Q: The target is a ubiquinol-cytochrome c chaperone domain-containing protein from Pseudomonadota: MLISRWIRSIKKNAELRKVAHQLYFTTVTQSRSPELFSDLEAPDTLDGRFDLVVLHVGLVLRRLRSCTEGGQKLSDALFSVMFDDLDQTIREMGVGDLRVGKKVKAMARAFYGRCVAYDTALDSNDQMALTNALCKNIYGLDGKENSMAKVMAKYVRDVSLNLETQSDQEIFGGKIIFPEVKHSIKG

The starting design is a 68-residue minibinder: MEEELIYATPETLQMLRRIYRALRGYLSPEKRERIEEVLERMAETLAETGDYRVPAKDLEEFWEVLDE

In silico complex, binder last:
């Protein structure tokens, strides 16, 4: 009986990690949509690509918090998948083993700060606060106006609303659908 | 002069726990113990007060230990 529960826990954790990999892949694919760089003018640099991954993973983590059951464990798995990918990416860039930890720690601190800013703005329904956070974090323009940050904020709100329309069952099946970038920004 | 407090929720603490869990492999046993103590102290504050506020210095200590 106790061995049976332990085996079921291992299988459930492995399945959650498989689902988390599927969610992560879809999320990163969306975060690399060409329109984010060409139309919304996000910097097409290593840092800019990281900032867009942080944004999109953060929105998925936000959606998982509203799941009726299992959202916390799926969030744990998604977080683990993302950080394993960050570590591997840094090593593939040729960063030595002694320096990888420092780089990953810095990226974790940036991830935390950015997610807190976006969540706070979305929780308060404060579109200007969201625009300002995106302007600072994506465009590097702290305290400055940026018309593309306003368009990005519209896209981010649309993503957040679209994720809320999707059922827990779909998400735990490893399926999420992001709105097309062009649809969110059409004038 | 008031003690500096920051807004923190159970979700905030959970994010820090996830970050710690993800970074644990890069840390010495001594740093792991120190961070676990900080996280437990923050959890106790949130459980005792219920007002979603913790001292800013606890969050600062979390990052300082990681950066050492």
């Amino acid at each position: 009986m106790l061995i049976s529960r332990w085996i079921r826990s291992i299988k459930k954790n492995a399945e959650l990690r498989k689902v988390a990999h599927q969610l992560y892949f879809t999320t990163v694919t969306q975060s690399r949509s060409p329109e984010l760089f060409s139309d919304l003018e996000a910097p097409d640099t290593l840092d800019g690509r990281f900032d867009l991954v942080v944004l999109h993973v953060g929105l998925v983590l936000r959606r998982l918090r509203s799941c009726t059951e299992g959202g916390q464990k799926l969030s744990d798995a998604l977080f683990s998948v993302m950080f394993d990918d960050l570590d591997q990416t840094i090593r593939e860039m040729g960063v030595g083993d002694l320096r990888v930890g420092k780089k990953v720690k810095a990226m974790a601190r940036a991830f935390y700060g950015r997610c807190v800013a976006y969540d706070t703005a979305l929780d308060s329904n404060d579109q200007m606060a969201l625009t300002n956070a995106l302007c600072k974090n994506i465009y590097g323009l702290d305290g400055k106006e940026n018309s593309m940050a306003k368009v990005m904020a519209k896209y981010v709100r649309d993503v957040s609303l679209n994720l809320e329309t999707q059922s827990d069952q779909e998400i735990f099946g490893g399926k999420i659908i992001f709105p097309e970038v062009k649809h969110s920004i059409k004038g | 002069m008031e003690e500096e407090l920051i807004y923190a929720t159970p979700e905030t603490l959970q994010m820090l726990r996830r970050i710690y869990r993800a970074l644990r492999g890069y840390l010495s046993p001594e740093k792991r113990e120190r961070i676990e103590e900080v996280l437990e102290r923050m959890a106790e504050t949130l459980a005792e007060t219920g007002d979603y506020r913790v001292p800013a210095k606890d969050l600062e200590e979390f990052w300082e230990v990681l950066d050492e």

How does it sit?

A: All structures and effects here are computed, not measured. The binder's first and third helices lie against a helical site. Binder Thr12, Met15, Leu16, Ile19, Leu59 and Trp63 surround target Tyr112. Binder Arg18 and Arg21 form salt bridges with target Asp76, and binder Asp67 with target Arg109.

Q: Does L66F/D67L improve binding, or is it a liability?

A: It improves predicted binding and becomes the parent, the design later steps build on. In the third helix, Phe66 keeps a backbone hydrogen bond to target Lys105 and adds packing against Lys105 and Ala108. Leu67 trades the salt bridge for packing on target Lys105 and Arg109, whose long hydrocarbon stems may suit nonpolar partners.

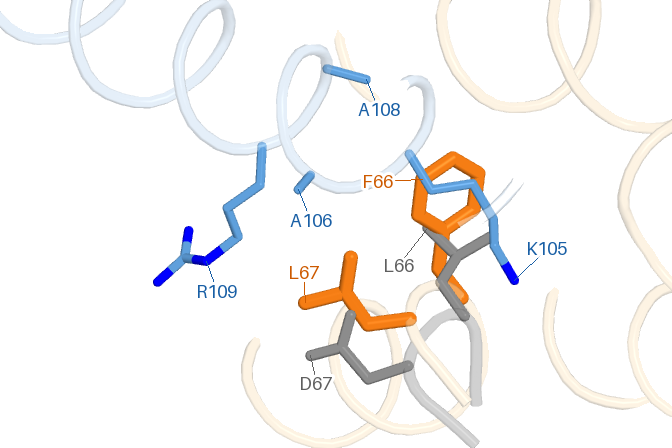
L66F/D67L beside target Lys105, Ala108 and Arg109, with old side chains gray, new ones orange and target residues blue. Each close-up shows one of several predicted models, with close polar atoms joined by dashes; a bond that most other predictions lack is treated as absent in the text.

Q: True or false: compared with the parent, M15K/R18L/A22F changes binding very little.

A: False; predicted binding deteriorates sharply, and no reliable pose emerges. In the parent's first helix, Met15 lies against target Phe111, Tyr112 and Cys115, a poor place for a charge, and bulky Phe22 might crowd target Phe79. Both explanations are tentative.

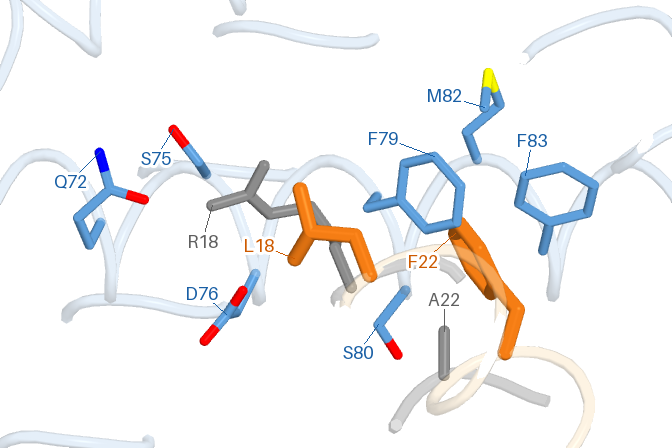
R18L/A22F overlaid on the parent's pose near target Asp76, Phe79 and Phe83.

Q: How does R18G/R24K/E60R stack up against the parent?

A: Roughly level in predicted binding, so the parent stays. Gly18 gives up arginine's hydrogen bond to target Gln72 and salt bridge with Asp76, suggesting these are dispensable. Binder positions 24 and 60 make no lasting contact before or after.

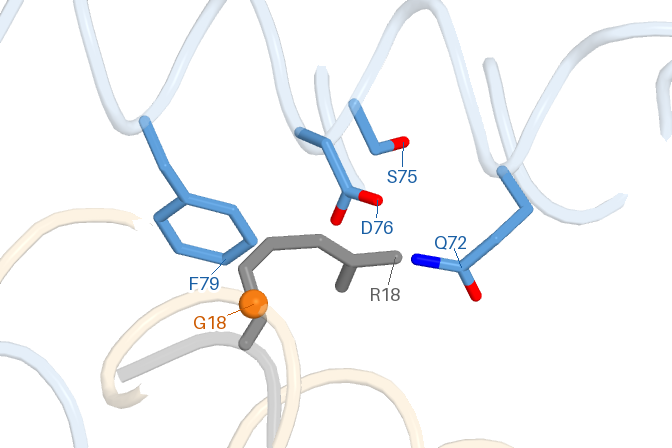
R18G near target Gln72, Asp76 and Phe79.

Q: Quick sanity check on R18A/L23V: gain, loss, or wash?

A: A predicted loss. Ala18 retains only target Phe79, while the shorter Val23 keeps target Phe83 but loses Val104. Since glycine at 18 is tolerated in this parent, lost reach at 23 is the likelier cause.

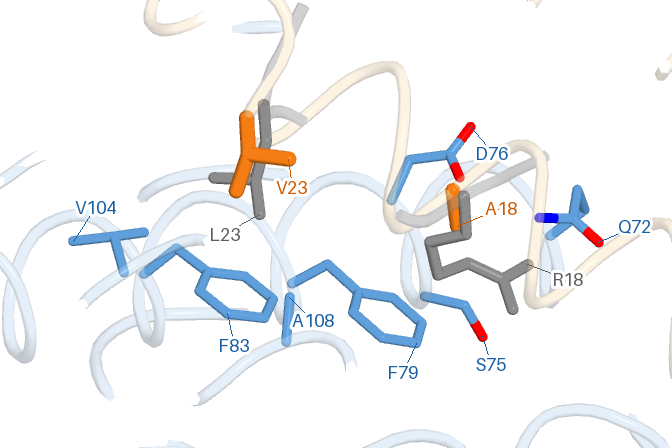
R18A/L23V with target Phe79, Phe83 and Val104.

Q: Is E11L/R18Y a stronger binder?

A: No, it is predicted to be weaker. Leu11 leaves target Arg65 for Asp119, putting a nonpolar group beside a charge. Tyr18 covers the same target residues as arginine without its polar bonds. Either mutation could be responsible.

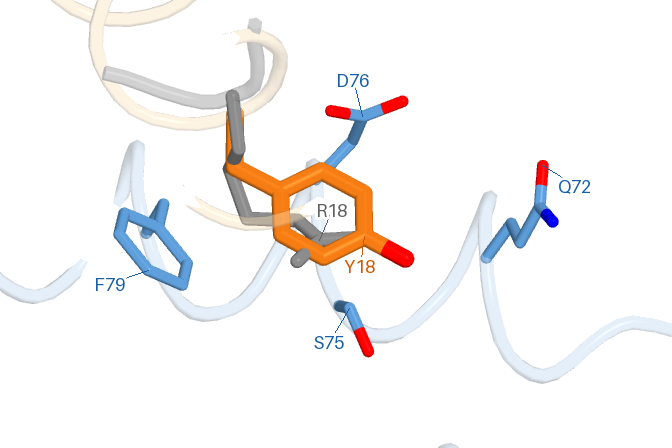
R18Y against target Gln72, Ser75, Asp76 and Phe79.

Q: Evaluate I19A/Y26K: better binder, worse binder, or equivalent?

A: A far worse binder, as predicted. Ile19 spans target Phe79 and Tyr112, whereas alanine only grazes Phe79, probably leaving a gap. Lys26 replaces tyrosine's hydrogen bond to target Asp87 with a salt bridge, but sheds its packing and approaches positive target Arg91.

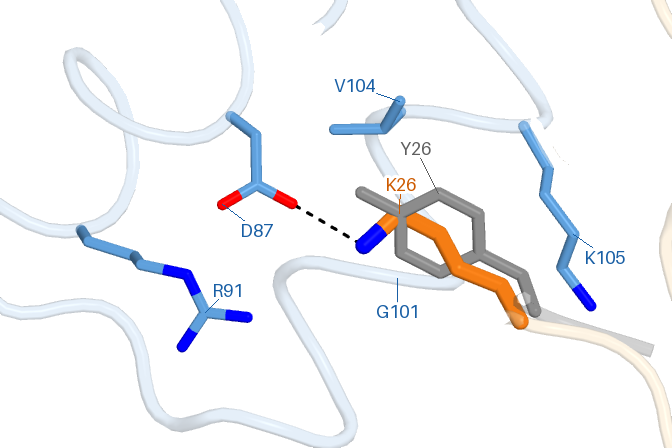
Y26K near target Asp87 and Arg91.

Q: Does R18H/I19K help binding, or is it a liability?

A: It's a severe predicted liability, with no dependable pose. Lysine would put a charge where Ile19 sits between two target aromatic rings, a plausible cause, though His18 may contribute.

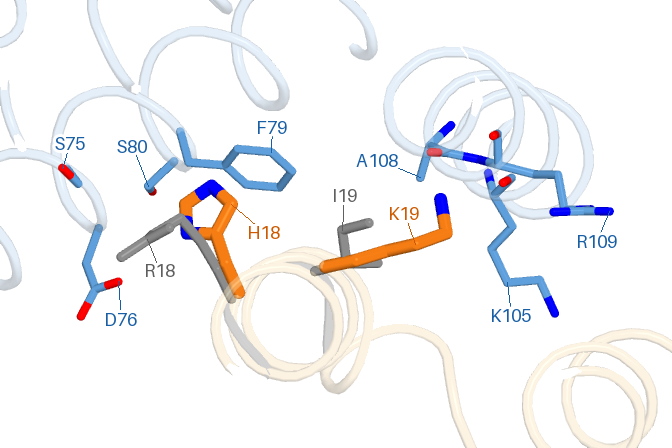
R18H/I19K overlaid on the parent's pose near target Asp76 and Phe79.

Q: True or false: T12N/R18M changes binding very little.

A: False; predicted binding improves, and this becomes the parent. Met18 forgoes arginine's polar bonds but packs against target Ser75, Asp76, Phe79 and now Leu61, so a flexible nonpolar chain seems to fit. Asn12 adds target Val116 to its Tyr112 contact and may share the credit.

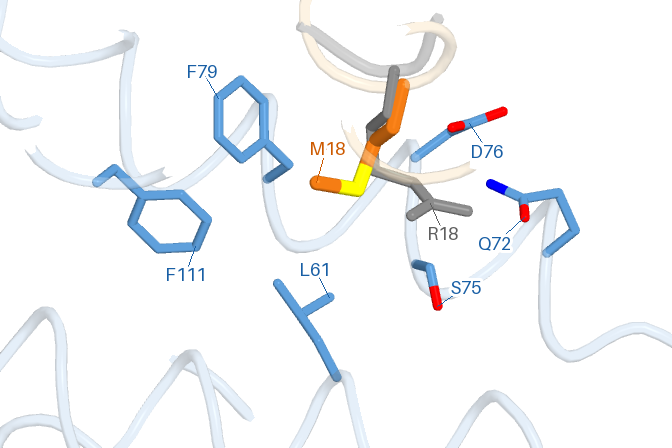
R18M among target Leu61, Ser75, Asp76 and Phe79.

Q: How does Q14E/L67R compare with the parent?

A: Far behind in predicted binding, without a trustworthy pose. The parent's Gln14 hydrogen-bonds to target Gln72, and its Leu67 rests on target Lys105 and Arg109. Arginine there could repel both, although the new charge at 14 may also matter.

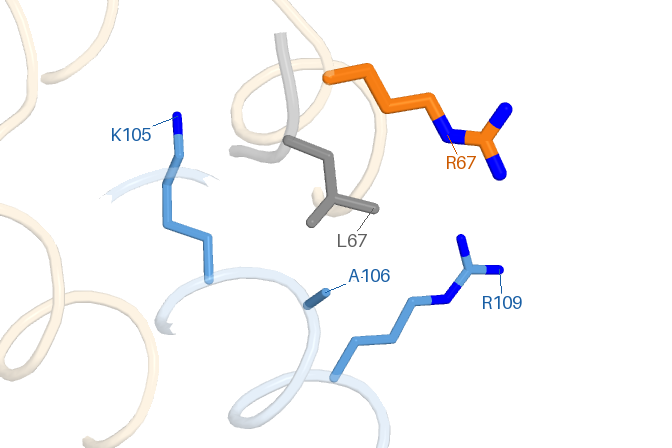
L67R overlaid on the parent's pose near target Lys105 and Arg109.

Q: Y7P/M15I/Y26K: gain, loss, or wash?

A: A predicted gain, and the new parent. Pro7 loses a marginal contact, Ile15 keeps target Tyr112 but drops Phe111 and Cys115, and Lys26 again bridges to target Asp87. The contacts don't clearly explain the gain. With Lys26 tolerated here, I19A looks the likelier cause of the earlier I19A/Y26K loss.

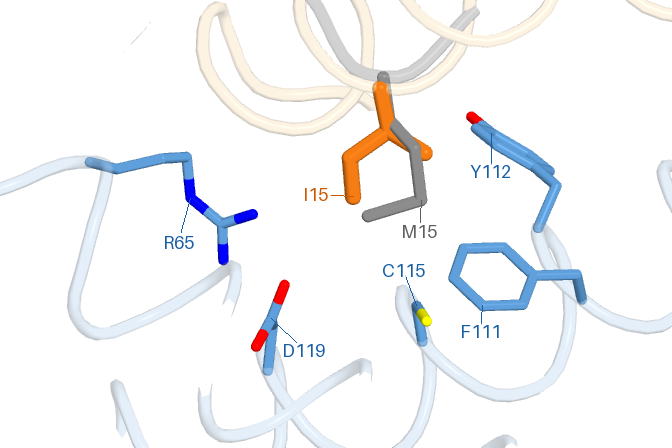
M15I near target Phe111, Tyr112 and Cys115.

Q: Is E11Q/R21L/W63Q a stronger binder?

A: No, it is predicted to be much weaker, and the pose shifts. Gln11 still touches target Arg65, but Leu21 abandons the Asp76 salt bridge for target Ile7. Gln63 keeps target Arg109 while losing Ala108 and Tyr112. Two anchors may have gone at once.

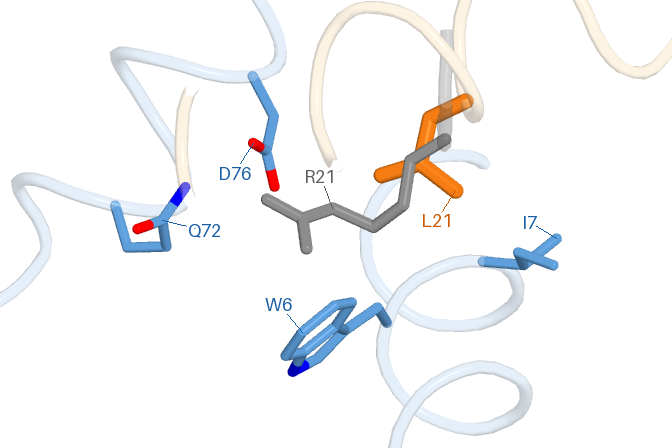
R21L with target Ile7, Gln72 and Asp76.

Q: Evaluate E11Y/L16I: better, worse, or equivalent?

A: Worse, by prediction. Tyr11 keeps target Arg65, reaches Arg62 and Asp119, and hydrogen-bonds to the Arg62 backbone. Ile16 touches target Tyr112 as leucine does. These added contacts leave the loss unexplained.

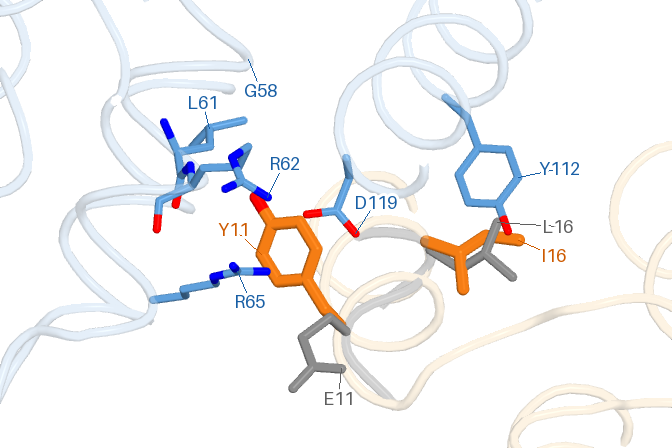
E11Y/L16I near target Arg62, Arg65, Tyr112 and Asp119.

Q: Does R21L/L67F improve binding, or is it a liability?

A: It's a predicted liability. Leu21 cannot form the salt bridge with target Asp76. Phe67 adds target Ala106 to its Lys105 contact, but binder Ile19 slips off target Tyr112. The missing charge pair is one plausible cause.

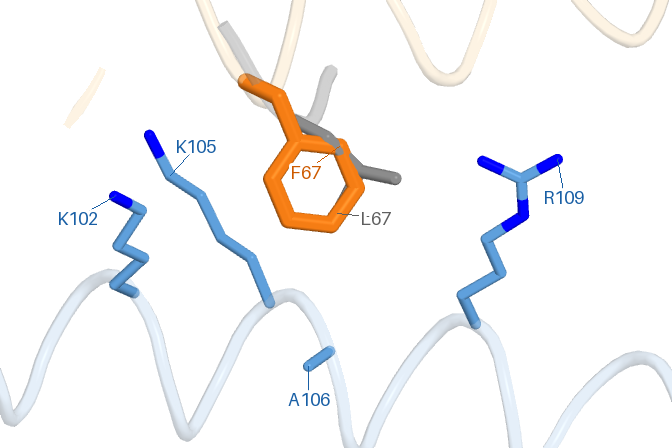
L67F beside target Lys105 and Ala106.

Q: True or false: L16A/R21M changes binding very little.

A: False; predicted binding deteriorates. Ala16 still touches target Tyr112, though binder Leu59 no longer does. Met21 loses both target Gln72 and Asp76, again suggesting that arginine is useful here.

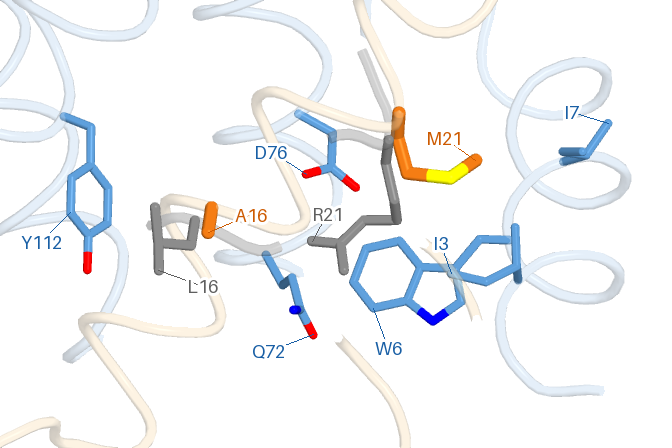
L16A/R21M with target Gln72, Asp76 and Tyr112.

Q: How does L16F/L67P stack up against the parent?

A: Far behind in predicted binding. Phe16 stays on target Tyr112, but Pro67 only brushes target Lys105, where leucine packs. Proline may distort the end of the third helix, and the larger Phe16 may crowd its neighbors.

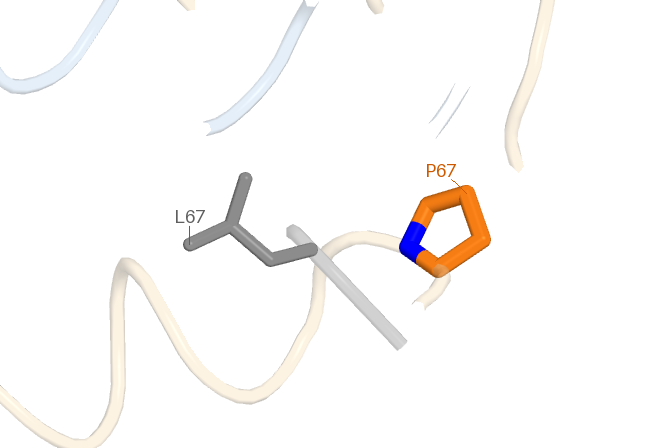
L67P, with the parent binder overlaid on the new pose.

Q: Quick check on E11A/M18G/L59F: gain, loss, or wash?

A: A predicted loss. Ala11 keeps target Arg65, but Gly18 forfeits methionine's packing and Phe59 hardly reaches target Tyr112. Glycine roughly matches arginine at 18 in the earlier step, so methionine may offer something both lack, though the mutations aren't separated.

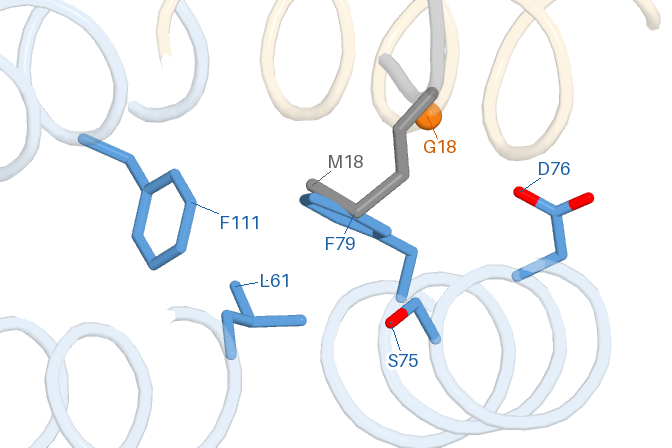
M18G near target Leu61, Ser75, Asp76 and Phe79.

Q: Is R21Q/L67W a stronger binder?

A: No, it is predicted to be weaker. Gln21 makes no lasting contact, losing the bridge to target Asp76. Trp67 packs on target Lys105 and Ala106, while binder Leu23 loses target Phe79 and Val104. Either lost charge or added bulk could account for it.

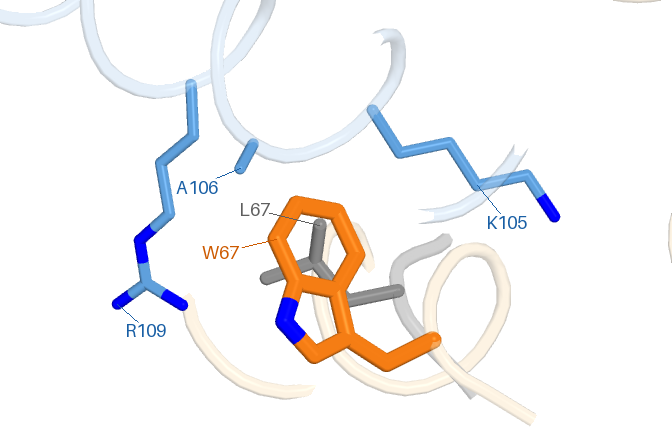
L67W beside target Lys105 and Ala106.

Q: Which design is best overall?

A: The one carrying Y7P/T12N/M15I/R18M/Y26K/L66F/D67L. Its interface is confidently modelled, and its predicted binding is far better than the starting design's.

Final sequence: MEEELIPATPENLQILRMIYRALRGKLSPEKRERIEEVLERMAETLAETGDYRVPAKDLEEFWEVFLE

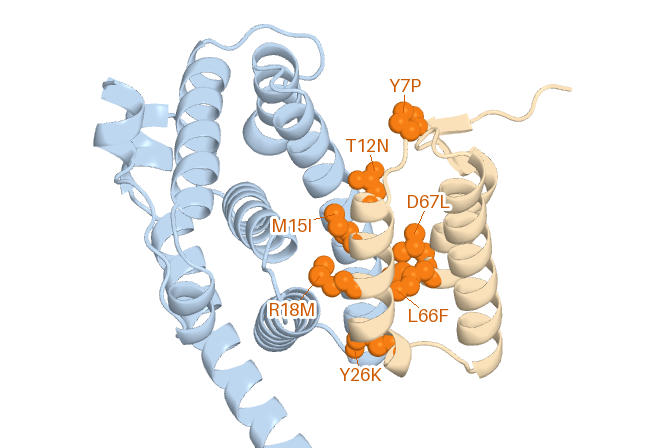
The final complex, target pale blue and binder pale orange, with side chains that differ from the start as orange spheres.

Q: What does this target want from a binder?

A: The predictions favor nonpolar packing around target Phe79 and Tyr112. Binder Ile19 spans both, flexible Met18 and Leu23 meet Phe79, and Ile15, Leu16, Leu59 and Trp63 enclose Tyr112. Binder Phe66 and Leu67 cover target Lys105. Positive side chains suit the acidic residues: binder Arg21 pairs with target Asp76, and binder Lys26 with target Asp87, though the latter's own benefit is unclear.

They disfavor lysine at binder positions 15 and 19, smaller side chains at 19, 23 and 63, uncharged replacements for Arg21, and arginine, proline or aromatic rings at 67. Every step combines mutations, so these preferences are inferences.